User: A histidine follows two consecutive glycines in a loop of this target, a carboxypeptidase regulatory-like domain-containing protein from Jeongeupia. The binder is a nanobody, numbered sequentially along its chain.

Target: MTRVQSTFAIGLLTAVLAGPAWAEPLPVQTQGNVSYVSGGIGDEEMAALKSMQKSYNLHLLFVDRGGHYLSGTQVAVKNARGETVLDAESDGPYFYASLPTGRYSVSASNEGRTQTRPLQVGTKGGKQTTFRW

Starting nanobody: QVQLQESGGGLVQAGGSLRLSCAASGNISGIISMGWYRQAPGKEREFVAGIYPFGITDYADSVKGRFTISRDNAKNTVYLQMNSLKPEDTAVYYCAVIALLNPSSRDQYRYWGQGTQVTVSS

This is the structural model for those sequences.
């Protein structure tokens, strides 16, 4: 009468009703220990990015010279030792990642051109970096 | 359709300041970015400044530190504060927006204002 009652009551209450009733427009993705999301086309994705912004310490925006949003940017992030810690394609013009504090080299490729920038990532406030082609 | 009306241009001495305004009207729900471009006589139109959601701004190197872009979302108006003006800033300044056809569209369209003349005398 002891072990069976406790297990079933807790598990049943938590799992069924909380989460999947509404779709999440921007699923969080993971490579190794790095979490990232990308999007920003349309109102739902923008609202999600706004709600997520403070949970990430790398914020990238991809635009062309005319100010058009660009999707499909290839993003590569290398740590101070030159190791690639993130290599992903953006789903939209915004790209947020959660990285350990440190210095990084961020490469972004779009419009047939690659730009590389050294960035300091950490608690120094959520600076947003714009790549423009 | 989005309509844009610029104002605030004029004649100013070098070292002076001007503030441009651009009011957007019409079907404004799809606007994703707003910005300023300029065209000097005999030159191609060039990017000056842009503003994106979340307060993100971008500037041409030639104006960084002297120009500030801002917007008032309640009025659908973008501003360009131009300080420390130089004769080479003389141009017609155009407001531009990038907008989606509707909130669910991925197609992006650029709309232009009529332009406002800025003349900086030596």
């Amino acid at each position: 009468m002891t072990r069976v009652q406790s297990t079933f009551a807790i598990g049943l209450l938590t799992a069924v009703l909380a989460g999947p009733a509404w779709a999440e427009p921007l699923p969080v993705q993971t490579q190794g220990n790095v979490s990232y999301v990308s999007g920003g086309i349309g109102d739902e994705e923008m609202a999600a990015l706004k709600s997520m912004q403070k949970s990430y310490n790398l914020h990238l925006l991809f635009v062309d010279r005319g100010g058009h949003y660009l999707s499909g940017t290839q993003v590569a992030v290398k740590n101070a030792r030159g190791e690639t810690v993130l290599d992903a394609e953006s789903d939209g013009p915004y790209f947020y990642a959660s990285l350990p504090t440190g210095r990084y080299s961020v490469s972004a490729s779009n419009e047939g051109r690659t730009q590389t920038r050294p960035l300091q990532v950490g608690t120094k406030g959520g600076k947003q970096t714009t790549f423009r082609w | 359709q989005v309509q844009l009306q610029e104002s605030g241009g004029g004649l100013v001495q070098a070292g002076g300041s001007l503030r441009l305004s651009c009011a957007a009207s019409g079907n404004i729900s799809g606007i994703i970015s707003m910005g300023w471009y300029r065209q000097a006589p005999g030159k191609e139109r060039e990017f000056v400044a842009g503003i994106y959601p979340f307060g993100i701004t971008d500037y041409a190197d030639s104006v960084k530190g002297r120009f500030t872009i801002s917007r008032d979302n309640a009025k659908n108006t973008v501003y360009l504060q131009m300080n420390s003006l130089k004769p080479e800033d003389t141009a017609v300044y155009y407001c531009a927006v990038i907008a989606l056809l509707n909130p669910s569209s991925r197609d992006q369209y650029r709309y232009w204002g009529q332009g406002t003349q800025v003349t900086v005398s030596s």

What surrounds that histidine?

Model: It is target H68, in the loop running from R65 to Y69. The site also includes helical residues such as M46 and strand residues such as L61 and R132. All structures and outcomes here are calculated, with none measured. Each design is compared with the baseline, the best design up to that point.

User: Binder I32, in CDR1, rests against target Y69. Is my colleague correct that I32D binds more poorly than the starting design?

Model: Yes, it is predicted to bind more poorly, and it has no reliable pose. A short, charged aspartate is probably a poor substitute for a hydrophobic side chain beside the tyrosine ring. I32 stays.

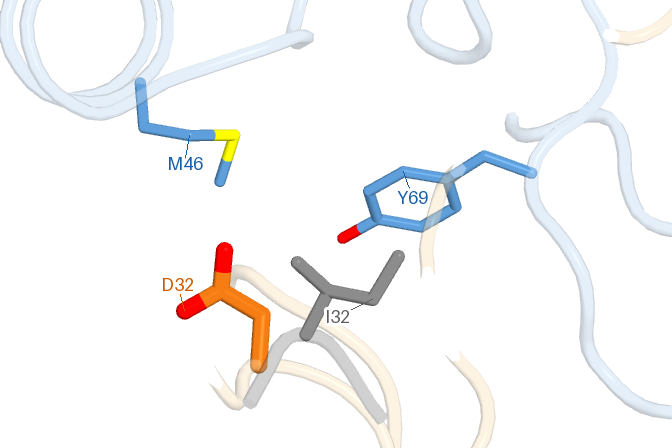
I32D overlaid on the baseline pose near target M46 and Y69, with the old side chain gray, the new one orange and target residues blue. These views use one predicted model apiece and draw its polar contacts as dashes; a bond that most other predictions lack is treated as absent in the text.

User: Binder I98, in CDR3, lies against target G67 and H68. Could I98V give a tighter hold?

Model: Yes, the modelled hold is tighter, and this becomes the baseline. Valine touches the same two residues, so the contacts alone don't explain the gain. Being one carbon smaller, it may fit more easily against the loop's backbone.

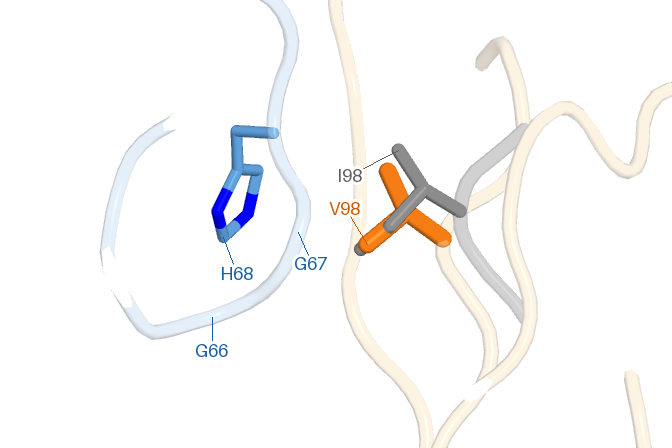
I98V beside target G66, G67 and H68.

User: In CDR3, binder R106 leans on target I41. Can R106P be regarded as beneficial?

Model: No, it is predicted to be detrimental, so the baseline stands. Proline makes no lasting contact with the target. Losing arginine's reach may matter in this version of the loop, as may proline's restriction of the backbone.

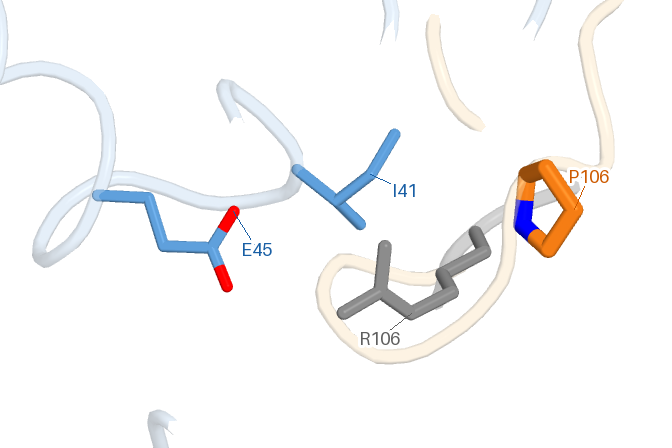
R106P with target I41 and E45.

User: Binder I28 and S29 in CDR1 and L101 in CDR3 have no stable target contacts. Briefly: I28T/S29R/L101P and binding?

Model: Predicted binding improves, and all three replacements join the baseline. The new residues make no stable contacts either. An effect on loop shape is possible, but no single replacement can be credited.

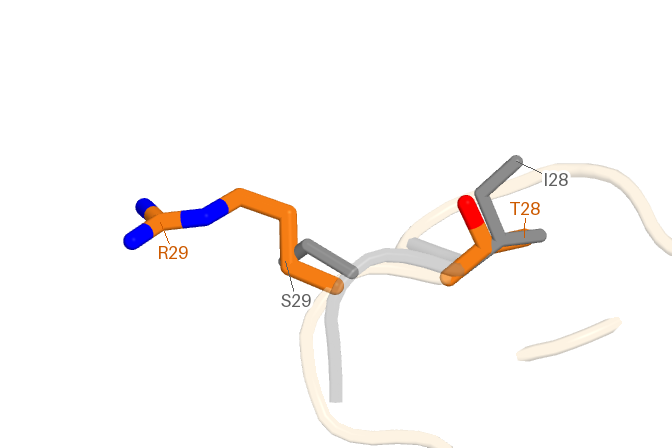
I28T and S29R, with no target residue close enough to draw.

User: Next is T28I/D58L/N102S/Q108D. Binder D58, in CDR2, touches target T130 and forms a salt bridge with R132. Binder Q108, in CDR3, lies against target H68 and Y69 and hydrogen-bonds to the Y69 backbone. Binder T28 and N102 have no stable contacts. Does this bind more poorly, as my colleague thinks?

Model: Yes, far more poorly in the prediction, so it is dropped. No dependable pose emerges. Leucine cannot form the salt bridge, and aspartate lacks glutamine's hydrogen-bond donor, but the effects cannot be separated.

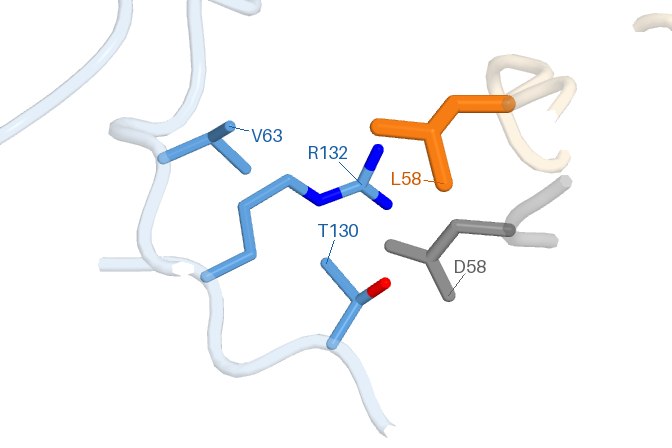
D58L near target V63, T130 and R132.

User: Binder D107, in CDR3, has no persistent target contact. Could D107E tighten the hold?

Model: No, the computed hold stays similar, and D107 is kept. Glutamate also finds no steady partner, and retaining the charge away from the interface plausibly changes little.

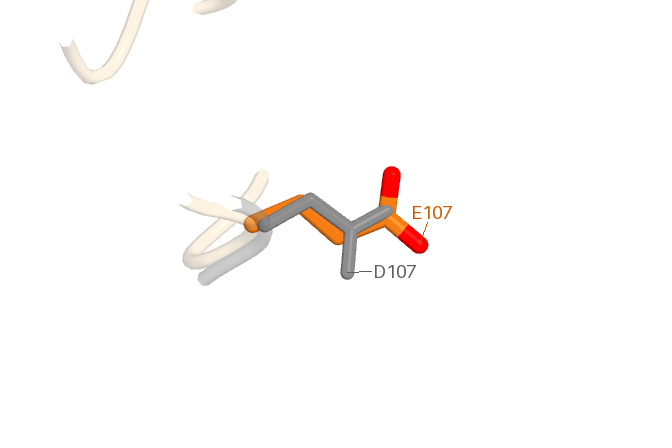
D107E, with no target residue near enough to show.

User: Of binder S104, R106 and D107 in CDR3, only R106 consistently touches the target, at I41. Is S104N/R106P/D107E beneficial?

Model: No, it is predicted to be strongly detrimental, and the baseline is unchanged. None of the new residues keeps a target contact. Losing the touch on I41 may contribute, though three nearby replacements could also reshape the loop.

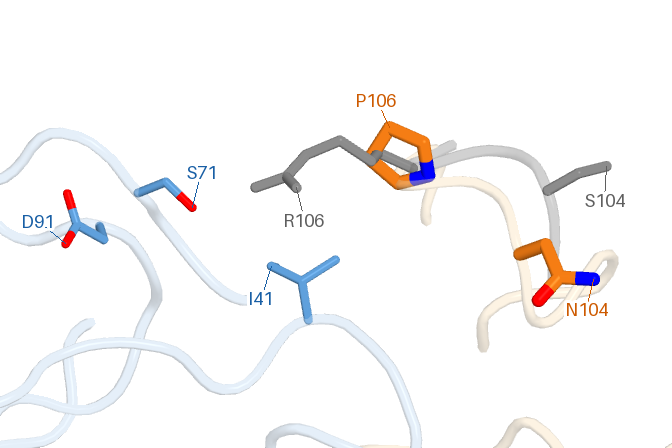
R106P and S104N with target I41, S71 and D91.

User: Within CDR3, binder R106 contacts target I41, while binder N102, S104 and Y109 have no stable contacts. Briefly: N102S/S104N/R106P/Y109I and binding?

Model: Predicted binding improves, and all four enter the baseline. Binder N104 grazes target I41 and G42, while S102, P106 and I109 make no steady contact. Over in CDR2, binder F54 gains a contact with target Q53. The effect of R106P evidently depends on its neighbours. Compared with the previous design, this one adds N102S and Y109I and omits D107E, which may let the loop settle differently.

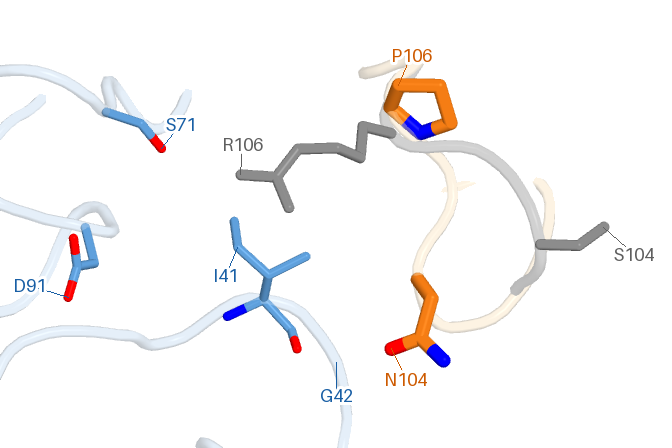
R106P and S104N with target I41, G42, S71 and D91.

User: Binder F54 nestles among target M46, L49, K50, Q53 and Y94. Binder D58 meets target T130 and R132, and binder R110, in CDR3, rests on target G66 and H68. Is my colleague correct that F54L/D58N/R110H binds more poorly?

Model: Yes, predicted binding is much poorer, and the baseline stays. The pose is uncertain. The design gives up an aromatic ring, the charge behind a salt bridge and arginine's length, and any of these could be responsible.

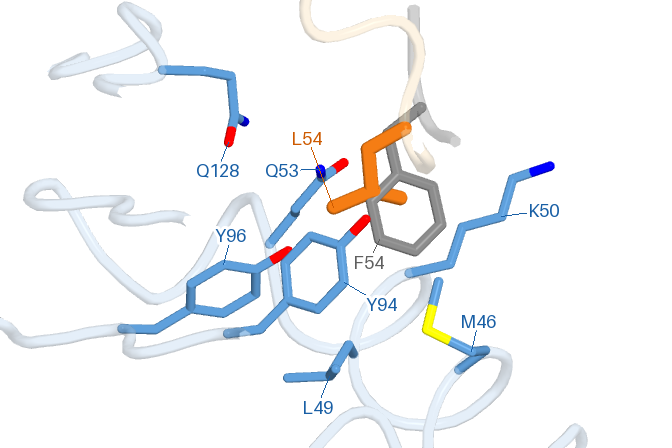
F54L overlaid on the baseline pose among target M46, L49, K50, Q53 and Y94.

User: Could F54V alone, replacing the ring that touches those five target residues, give a tighter hold?

Model: No, the modelled hold is far looser, so F54 stays. No trustworthy pose is found. This design isolates the position: valine is hydrophobic too, so size and shape probably matter. It seems too short to span from the target's helix to Y94 on the strand.

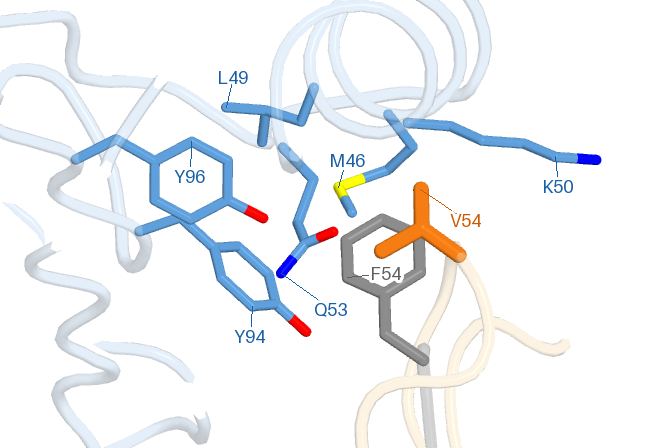
F54V among target M46, L49, K50, Q53 and Y94.

User: Binder S33, in CDR1, hydrogen-bonds to the target G67 backbone. Binder P53 touches target M46, F54 lies between the helix and Y94, and V98 meets target G67 and H68. Can S33V/P53S/F54Y/V98N be considered beneficial?

Model: No, the prediction is strongly detrimental, and it is set aside. The binder has no well-defined placement. Valine lacks serine's hydroxyl, and the other replacements add polar groups at packing positions. Tyrosine keeps the ring at 54, but its own effect is unknown.

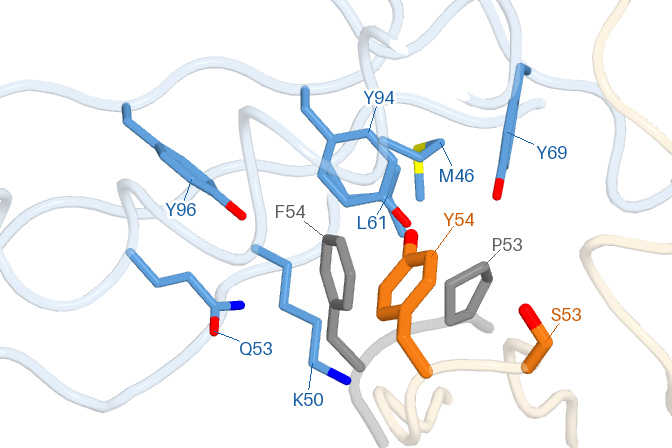
F54Y and P53S overlaid on the baseline pose near target M46, K50, Q53 and Y94.

User: Binder S33 bonds to target G67, F54 sits against the helix and Y94, D58 meets T130 and R132, and R110 touches G66 and H68. Briefly: S33D/F54L/D58N/R110L and binding?

Model: Predicted binding is severely impaired, and nothing is carried forward. The pose is unreliable. F54L and D58N also appear together in an earlier poorly ranked design, which casts suspicion on them without isolating either.

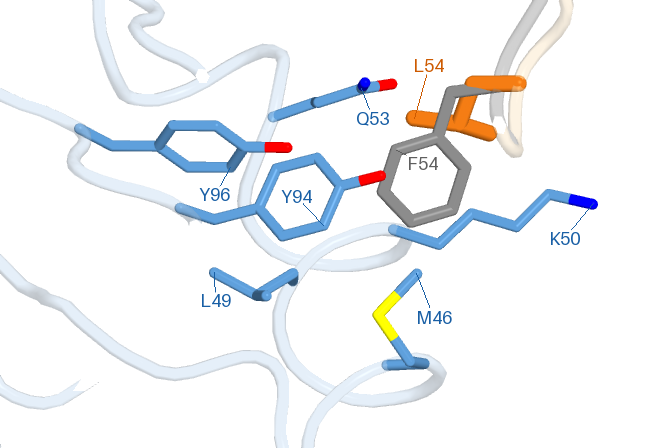
F54L overlaid on the baseline pose beside target M46, L49, K50 and Y94.

User: Binder I32 touches target Y69, and binder V98 touches G67 and H68. Binder Q108 lies against target H68 and Y69, hydrogen-bonding to H68 through its own backbone and to the backbone of Y69. Does I32F/V98L/Q108N bind more poorly, as my colleague expects?

Model: Yes, it is computed to bind far more poorly, and the baseline holds. There is no convincing pose. Each replacement keeps the general chemistry but changes size. The two larger residues may crowd the target loop, while asparagine may fall short of it.

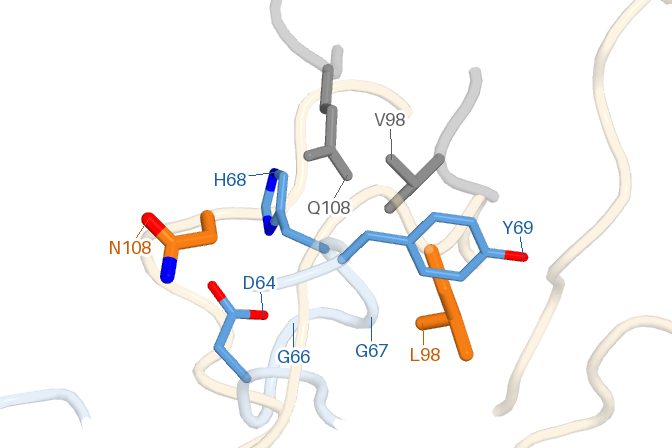
Q108N and V98L overlaid on the baseline pose along target G66, G67, H68 and Y69.

User: In CDR2, binder F54 contacts the target's helix and Y94, I56 rests on target L61 and Q128, and Y59 just brushes target R132. Could F54V/I56V/Y59E tighten the hold?

Model: No, the predicted hold is much looser, so it is not kept. The pose is again uncertain. F54V causes a large drop by itself, so this says little about the other two replacements.

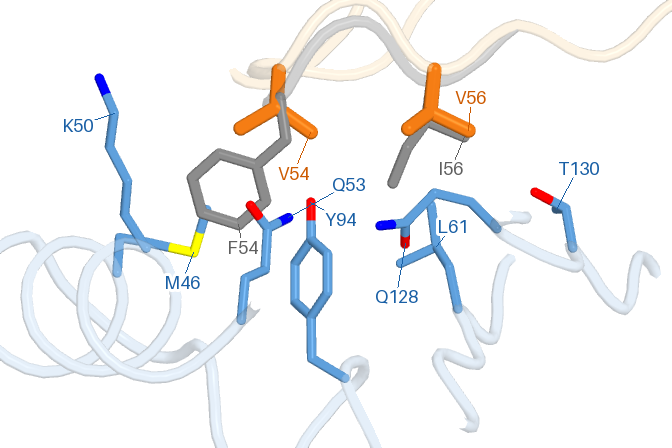
F54V and I56V overlaid on the baseline pose near target M46, L61, Y94 and Q128.

User: Binder I32, Q108 and R110 together contact target G66, H68 and Y69, and binder Y59 grazes target R132. Is I32E/Y59E/Q108T/R110T beneficial?

Model: No, it is strongly detrimental in the model, and the baseline remains. Neither glutamate makes a stable contact. Binder T108 only skims target H68 and Y69, and T110 only skims H68. Binder S33 and framework Y37 lose their hydrogen bonds to the backbones of target G67 and R65, respectively, and binder D58 loses touch with target T130. Shorter side chains and added charge may together loosen the fit around the loop.

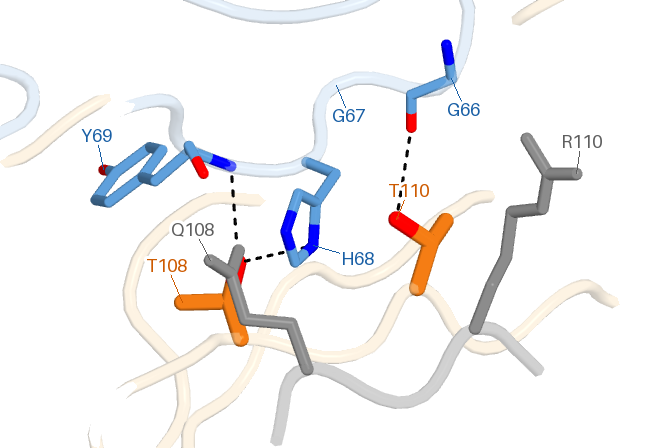
Q108T and R110T beside target G66, G67, H68 and Y69.

User: Which design comes out best?

Model: It is the one carrying I28T/S29R/I98V/L101P/N102S/S104N/R106P/Y109I. It is predicted to bind far better than the start, with a confidently modelled interface.

Final nanobody: QVQLQESGGGLVQAGGSLRLSCAASGNTRGIISMGWYRQAPGKEREFVAGIYPFGITDYADSVKGRFTISRDNAKNTVYLQMNSLKPEDTAVYYCAVVALPSPNSPDQIRYWGQGTQVTVSS

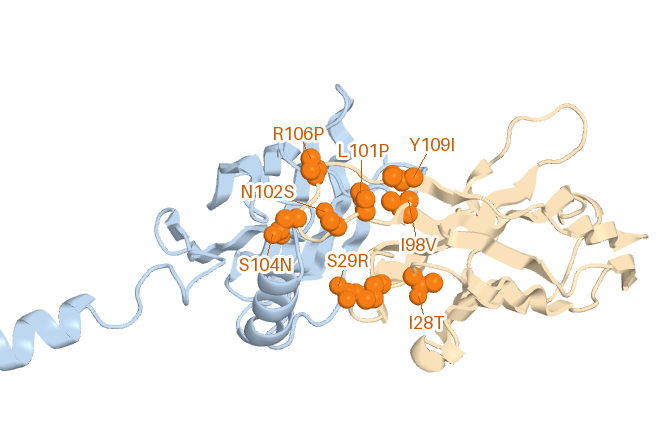
The whole final complex, with the target pale blue, the binder pale orange and side chains that differ from the start as orange spheres.

User: What does this target want from a binder?

Model: The predictions favor a large hydrophobic ring at binder position 54, between the target's helix and Y94. Binder Y52, P53 and I56 extend that packing across target M46, L61, V63 and Q128.

Along the target's R65 to Y69 loop, they favor hydrophobic isoleucine at binder position 32 and compact valine at 98. The best design also keeps S33, Y37 and Q108 for hydrogen bonds to the loop's backbone, and the long R110 for packing. Target R132 is met by acidic D58 and aromatic F47. Support for these other positions comes from contacts or combined replacements, so it is less direct.

The predictions argue against a small side chain at 54, an acid at 32, and changing several contact residues at once. Most retained replacements lie outside the main contacts, and they are best taken as sets, since proline at 106 is favored only with particular neighbours.